Scientist: The target is enolase from Gammaproteobacteria.

Target sequence: MGKKLHSSILPFWEKALNGHSNVKSWKKLDDREDYIYKIERHKGPDVIVLASDEYQYGLSSYYSRNELISKGAIIYMARPESNYSLDVSDAAKEEGVSIGVLKEVLGALNLDKHWLWDSKDRKERRKREEKN

Starting binder: QSKEERREEFEEMFDYFFERFDDLVRRNGGDSERAMRRFYEWLETFFEYIDFEDFREDFLEELERRYRRRHH

Here is the predicted structure of the unmutated complex.
């Protein structure tokens, strides 16, 4: 969908998974143009994570996403410069899918029903956007 | 993996992410301080989950140094 990720982004993400206390094992699904990981956890069900290569993740991308990204999945904004709107985050939440930047995704991997959780930063963002 | 090898690997990522700084500034409405805080938060997350805590102070100092040069 977007441009190819820099060669360092996925290896760093994979190192973070290796260091995550609730990640038991993981594998990257091979022979794909997308970057989908299946993650086995010590606590909670397996999680499918899409490492999105998009710069701006919106509703069009969400509603055309791979079918593997269903209830319980996470969409990870893999580029440090990437962002998502609260609208797409809310749409995904209604279907049991989380969207987040690195910090949010790593936090979500500790939670069973991670889509119900808002990070501190997202809560503050919601308050700001309500006043507009 | 030796400590030196871990440092070199992290330096490549640090250089790449700092170079993406302009993209972060553009996406945050030209607010370079906000963009730098997001870059710092990204790095702090890796320090927590990847065994790079030994290098934290060195890279935070380097970040400050590069930020000053960029804004002079």

Every structure and outcome here is a computer prediction, not a measurement.

Where does a binder with Arg38 to Gln and Trp42 to Asp land relative to the starting design?

Colleague: Below it, by prediction. The mutations remove a positive charge and swap a large aromatic for an acid in helix 2. Neither design settles convincingly on the target, so contacts cannot explain the drop. The start remains the baseline.

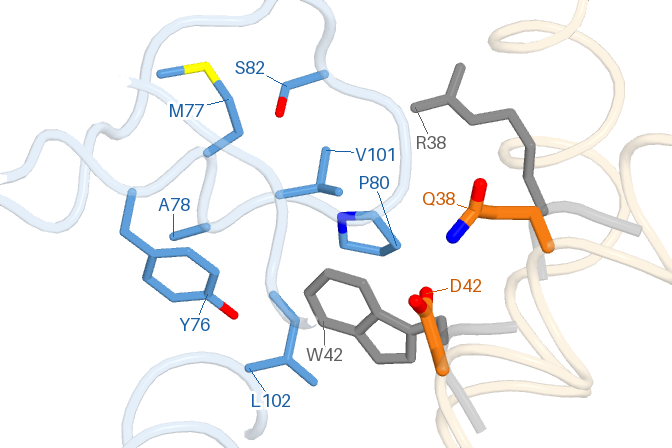
Arg38 to Gln and Trp42 to Asp near target Tyr76, Pro80 and Leu102, with old side chains gray, new ones orange and target residues blue. Here and below, any dashes link polar atoms that lie close in one sampled model; some don't hold up in repeat predictions, and the text doesn't count them.

Scientist: Is Tyr16 to Gln with Arg20 to Leu predicted to be better, worse or the same?

Colleague: Better, and it becomes the baseline. A credible pose appears, with helix 1 against the target. Gln16 makes a backbone hydrogen bond to target Ser8 and touches target Phe12, while Leu20 lies against target His6 and Ile9. Leucine plausibly suits that largely nonpolar patch better than a charged arginine, though either mutation could be responsible.

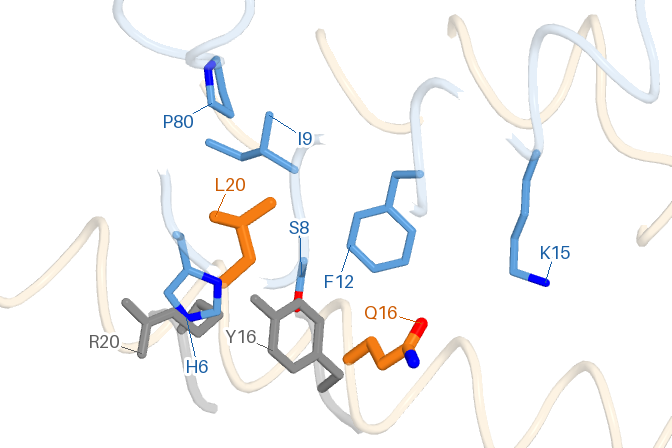
Tyr16 to Gln and Arg20 to Leu near target His6, Ser8, Ile9 and Phe12, with the old binder laid onto the new pose.

Scientist: How would Trp42 to Tyr and Phe46 to Leu change engagement with the target?

Colleague: They strengthen predicted engagement, so both are kept. In helix 2, Tyr42 meets the target's Phe12, Pro80 and Leu102, as tryptophan did. Leu46 retains target Phe12 and Leu102 but gives up target Trp13 and Ala16. Binder Leu20 now reaches target Pro80, and Gln16 loses its hydrogen bond. Smaller hydrophobic side chains may let the helices seat more comfortably.

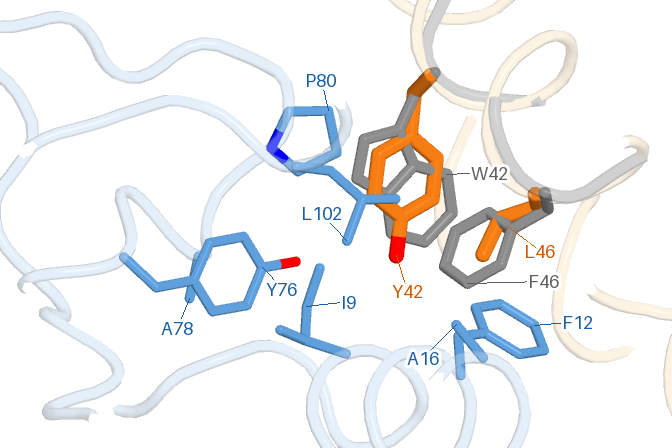
Trp42 to Tyr and Phe46 to Leu beside target Phe12, Ala16, Pro80 and Leu102.

Scientist: Would you tag Met13 to Tyr with Gly29 to Ala as better, worse or a tie?

Colleague: Better in the model, making this the baseline. In helix 1, Tyr13 keeps methionine's contacts with target Phe12 and Lys15 and adds a hydrogen bond to that lysine. Loop position 29 stays off the target. Binder Leu24 and Arg38 gain target Pro80 as Leu20 leaves it, and binder Arg34 bonds to the backbone of target Glu81. Tyrosine's ring and hydroxyl may help, but its effect is not isolated.

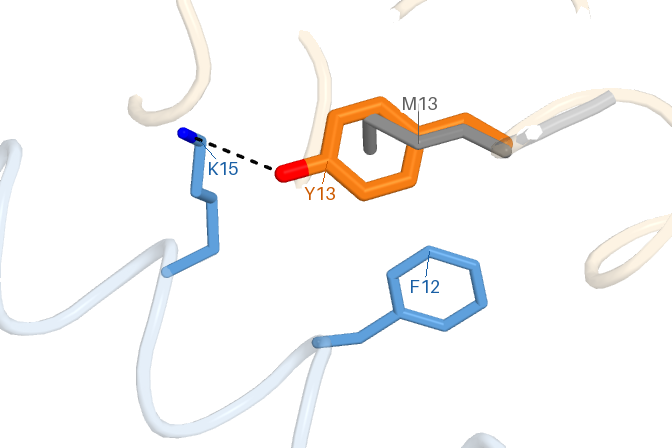
Met13 to Tyr beside target Phe12 and Lys15.

Scientist: Where do Arg38 to His and Leu46 to Val put the binder?

Colleague: Far below the baseline, the model says. Arg38 hydrogen-bonds to the target loop through the backbone of Pro80 and Ser82, and to Asn83. The shorter histidine merely rests against target Glu81, and binder Arg34 loses its bond too. Val46 loses target Phe12 and only grazes target Leu102. Both mutations probably sacrifice needed reach.

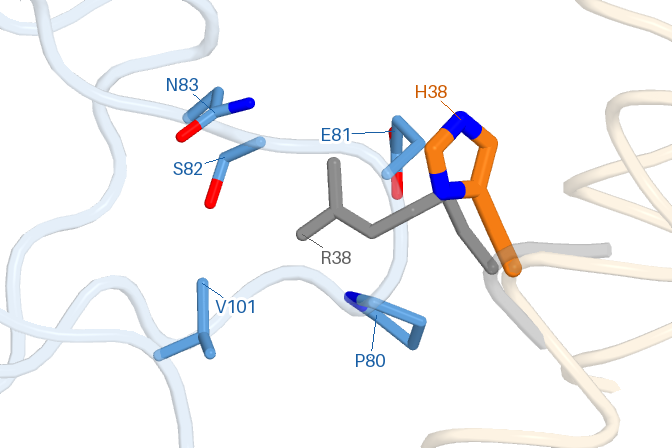
Arg38 to His beside target Pro80, Glu81, Ser82 and Asn83.

Scientist: Is Arg27 to Lys with Arg38 to Leu better, worse or the same?

Colleague: It is predicted to be worse. In helix 1, Arg27 has a hydrogen bond to target Tyr55 and a salt bridge to target Glu81. Lysine loses both, yet stays near the like charge of target Arg79. Leu38 cannot make arginine's side-chain hydrogen bonds, and binder Arg34 again lets go. This region seems to favor arginine's broad, hydrogen-donating tip.

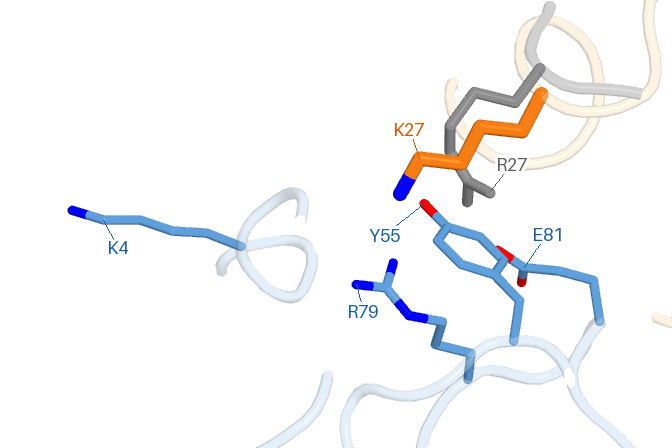
Arg27 to Lys near target Tyr55, Arg79 and Glu81.

Scientist: What would Asp23 to Tyr and Leu24 to Val do to engagement?

Colleague: Strengthen it, in the prediction, and both carry forward. These helix 1 positions keep their partners: target His6 for 23, and target Pro80 and Glu81 for 24. A tyrosine ring may cover histidine better than aspartate does. Still, binder Arg27 loses its salt bridge, Gln16 leaves target Phe12 and Leu46 leaves target Leu102, so the contacts do not readily explain the gain.

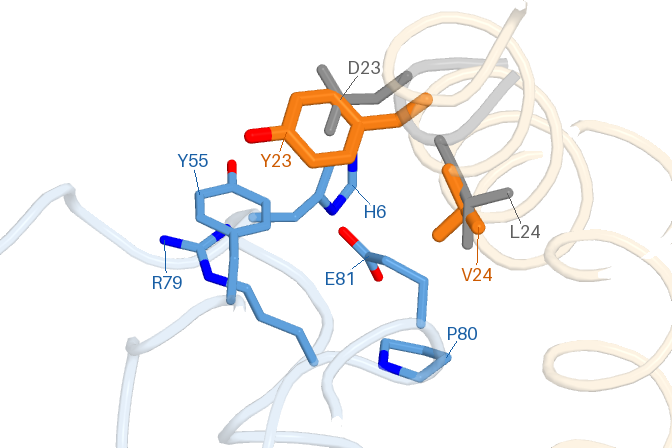
Asp23 to Tyr and Leu24 to Val near target His6, Pro80 and Glu81.

Scientist: Better, worse or tie for Tyr23 to Met with Tyr49 to Gln?

Colleague: Worse, as modelled. Met23 still touches target His6. Tyr49, in helix 2, lies against the target's Ala16, His20 and Leu106. Glutamine loses the histidine but bonds to the backbone of target Ala16 and Gly19. Those bonds and some new packing elsewhere apparently fail to make up for the lost aromatic rings.

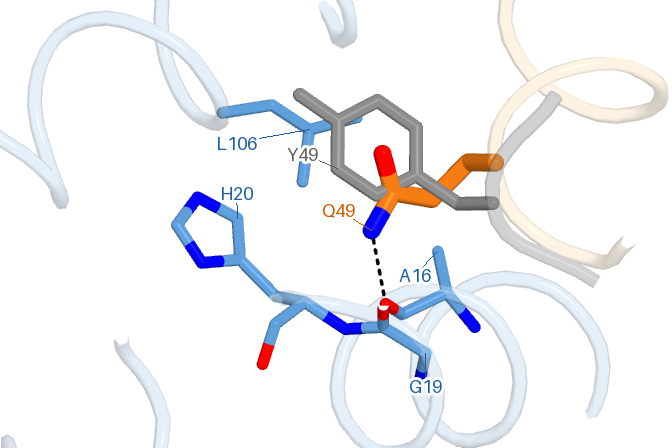
Tyr49 to Gln beside target Ala16, Gly19, His20 and Leu106.

Scientist: Where does the mutant with Arg7 to Lys and Phe39 to Tyr land?

Colleague: Above the baseline in the prediction, and it takes over. Position 7, in helix 1, has no lasting contact with the target either way. In helix 2, Tyr39 only brushes target Pro80, which phenylalanine rested against. The contacts leave this gain unexplained.

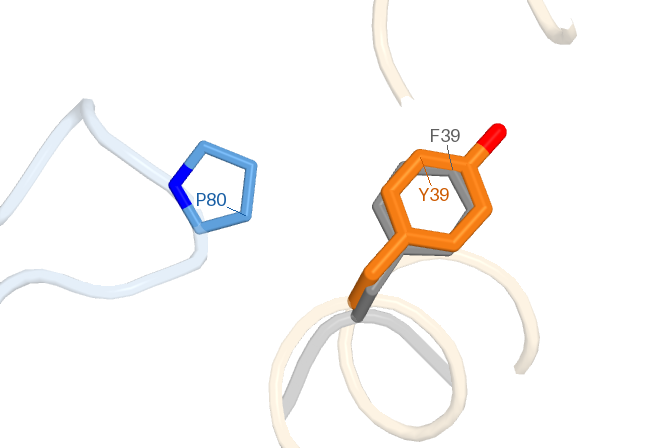
Phe39 to Tyr near target Pro80.

Scientist: Is Arg34 to Tyr with Phe59 to Leu better, worse or the same?

Colleague: Much worse, by prediction. In helix 2, Tyr34 keeps the bond to the backbone of target Glu81 but lacks a positive charge beside that acid. Position 59, in helix 3, is off the interface, so leucine might disturb the binder's own fold. Binder Ile50 also loses target Ala16, although other contacts form. The cause is uncertain.

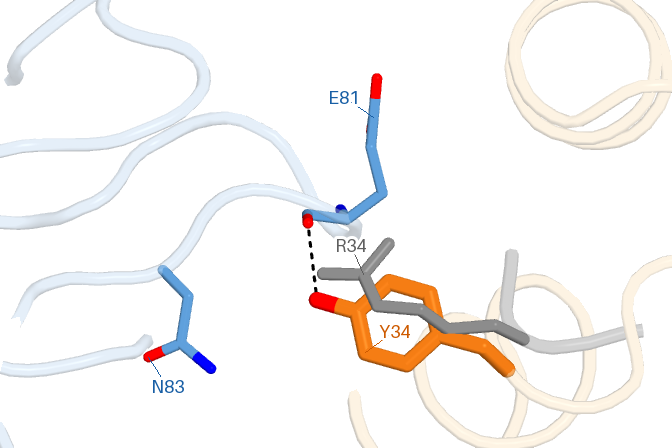
Arg34 to Tyr near target Glu81 and Asn83.

Scientist: How does engagement change if Arg34 to Tyr comes with Ile50 to Gly?

Colleague: Predicted engagement weakens sharply. Tyr34 again holds the backbone bond. Ile50, in helix 2, sits against target Lys15 and Ala16, and glycine loses both. Glycine also tends to destabilize helices, so it is a plausible contributor.

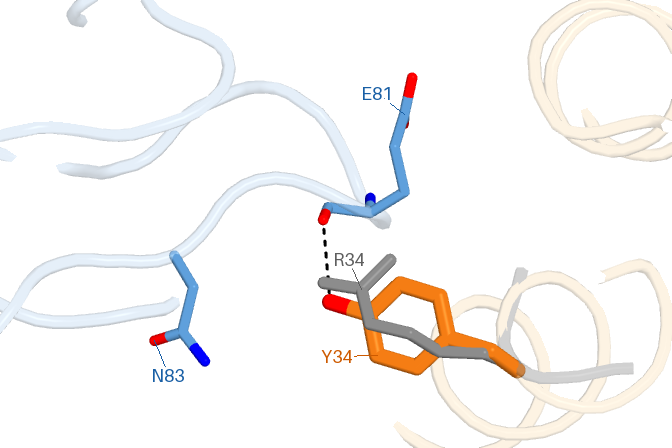
Arg34 to Tyr beside target Glu81 and Asn83.

Scientist: How would you tag Glu19 to Asp with Ser32 to Leu?

Colleague: Worse, in the model. Either acid at 19, in helix 1, just skims target His6, and position 32, in helix 2, stays clear of the target. Binder Asn28 gains target Glu81 while Arg38 loses its packing against target Pro80, so any harm may be indirect.

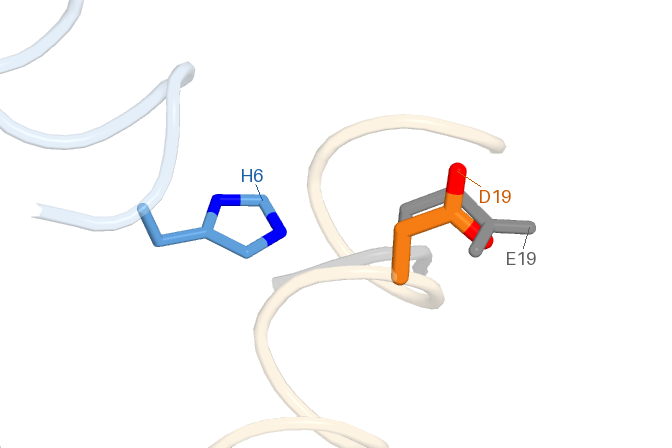
Glu19 to Asp near target His6.

Scientist: Where do Phe17 to Met and Arg34 to Tyr leave the binder?

Colleague: Below the baseline, as computed. Met17, in helix 1, still meets target Phe12, and Tyr34 keeps its backbone bond. Binder Ile50 loses target Ala16, while Leu20 and Leu46 gain contacts. A flexible methionine may fit the target's ring less well than phenylalanine, but that is not tested alone.

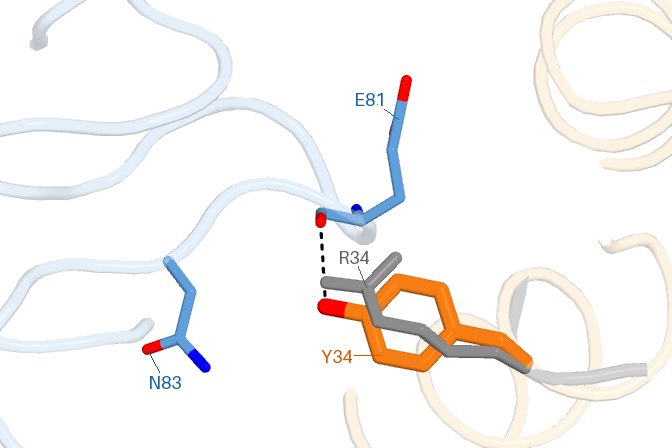
Arg34 to Tyr with target Glu81 and Asn83.

Scientist: Is Leu43 to Ile with Glu44 to Asn better, worse or the same?

Colleague: About the same in the prediction, so the baseline stays. Neither helix 2 position engages the target before or after, which may explain the tolerance. Binder Tyr39 settles against target Pro80 without evident benefit.

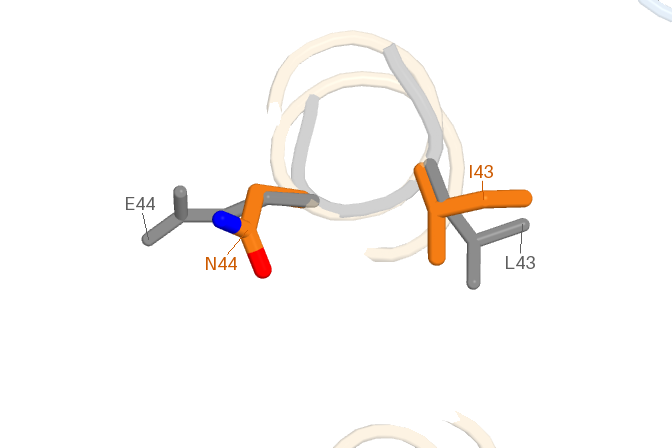
Leu43 to Ile and Glu44 to Asn, with no target residue close enough to draw.

Scientist: How would Glu19 to Asp and Ile50 to Gly affect engagement?

Colleague: They are expected to weaken it. Asp19 remains marginal at target His6. Gly50 loses target Ala16 and scarcely reaches target Lys15, though binder Leu46 regains target Leu102. Both mutants with this glycine fall, suggesting that isoleucine's bulk matters.

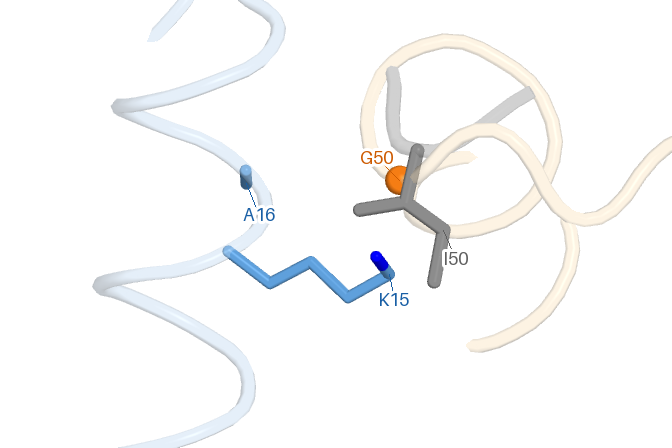
Ile50 to Gly near target Lys15 and Ala16.

Scientist: Which tag fits Glu19 to Gln with Tyr49 to His?

Colleague: Worse, by prediction. Gln19 hardly meets target His6, just like glutamate. His49 keeps the target's Ala16, His20 and Leu106, so no lost partner explains the drop. Its smaller, more polar ring may cover that patch less well, in keeping with the Gln49 mutant.

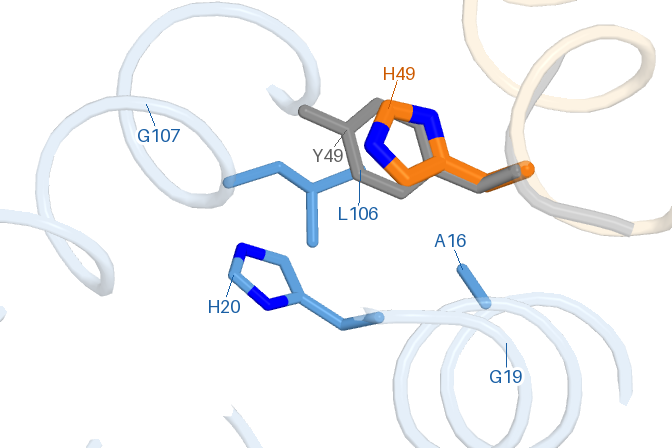
Tyr49 to His beside target Ala16, His20 and Leu106.

Scientist: Where does Glu19 to Asp with Arg34 to Tyr land?

Colleague: On par in the model, and the baseline stands. Asp19 still skims target His6, while Tyr34 loses the backbone bond and only brushes target Glu81 and Asn83. That bond therefore seems dispensable. The earlier drops involving either mutation may owe more to the accompanying changes at 17, 32, 50 and 59.

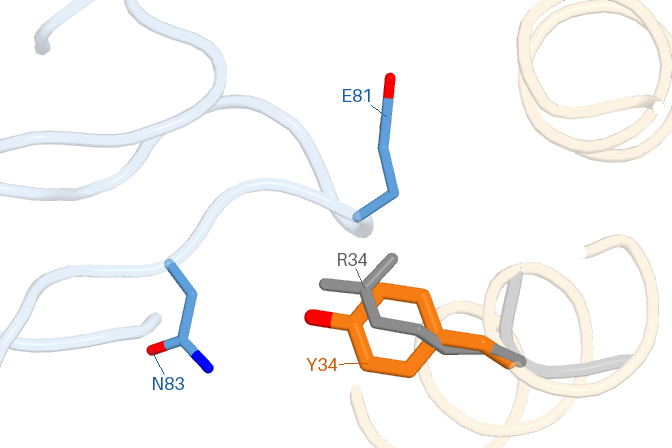
Arg34 to Tyr next to target Glu81 and Asn83.

Scientist: Is Tyr13 to His with Leu20 to Lys better, worse or the same?

Colleague: Worse, as predicted, and the pose shifts. His13 moves from target Lys15 to target Pro11 and Phe12. Lys20 abandons the target's His6, Ile9 and Phe12 for its Lys4 and Ser8, bonding to the Lys4 backbone. Despite new contacts elsewhere, binder Tyr23, Val24 and Arg27 lose their respective holds on target His6, Pro80 and Tyr55. A charge at 20 seems ill suited here, as the original arginine also suggests.

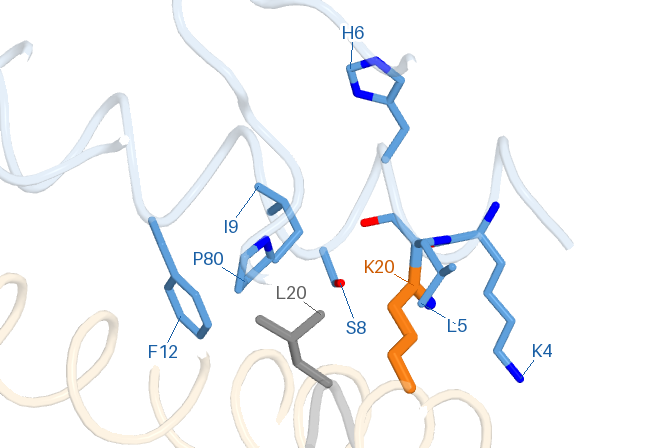
Leu20 to Lys near target Lys4, His6, Ser8, Ile9 and Phe12.

Scientist: Which design is best overall?

Colleague: The baseline reached with Arg7 to Lys and Phe39 to Tyr. It also carries Tyr13, Gln16, Leu20, Tyr23, Val24, Ala29, Tyr42 and Leu46. It is predicted to bind far better than the start, with a confidently modelled interface.

Final binder: QSKEERKEEFEEYFDQFFELFDYVVRRNAGDSERAMRRYYEYLETLFEYIDFEDFREDFLEELERRYRRRHH

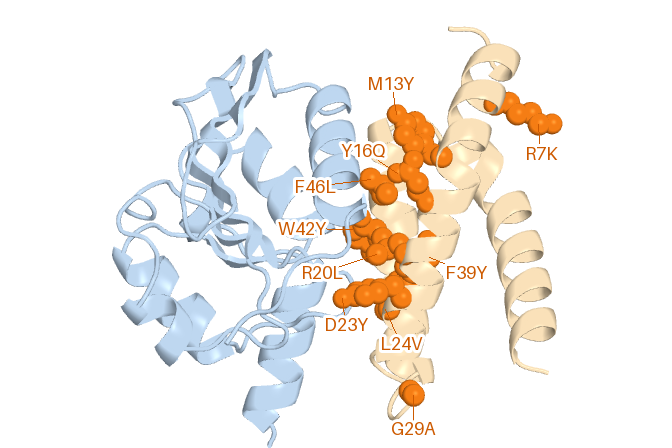
The whole final complex, with the target pale blue, the binder pale orange and side chains that differ from the start as orange spheres.

Scientist: What does this target want from a binder?

Colleague: The predictions favor nonpolar coverage from helices 1 and 2, though paired mutations make individual preferences tentative. Binder Phe17, Leu20 and Leu46 gather around target Phe12, and Ile50 covers target Lys15 and Ala16. Tyrosines suit binder position 13 against target Lys15, 23 against target His6, 42 against target Pro80 and Leu102, and 49 against target Ala16, His20 and Leu106. Binder Val24 meets target Pro80 and Glu81, and Thr45 meets target Leu102 and Lys103.

For polar contacts, they favor arginine at binder position 38, bonding to the backbone of target Pro80 and Ser82, and at 27, bonding to target Tyr55. Binder Glu9 adds a salt bridge to target Lys15, while Arg34 looks more replaceable.

They disfavor a positive charge at binder position 20, glycine at 50, smaller polar residues at 49, valine at 46 and losing the arginine at 38. Extra hydrogen bonds alone are no guarantee of better predicted binding, especially where they displace well-fitted nonpolar surface.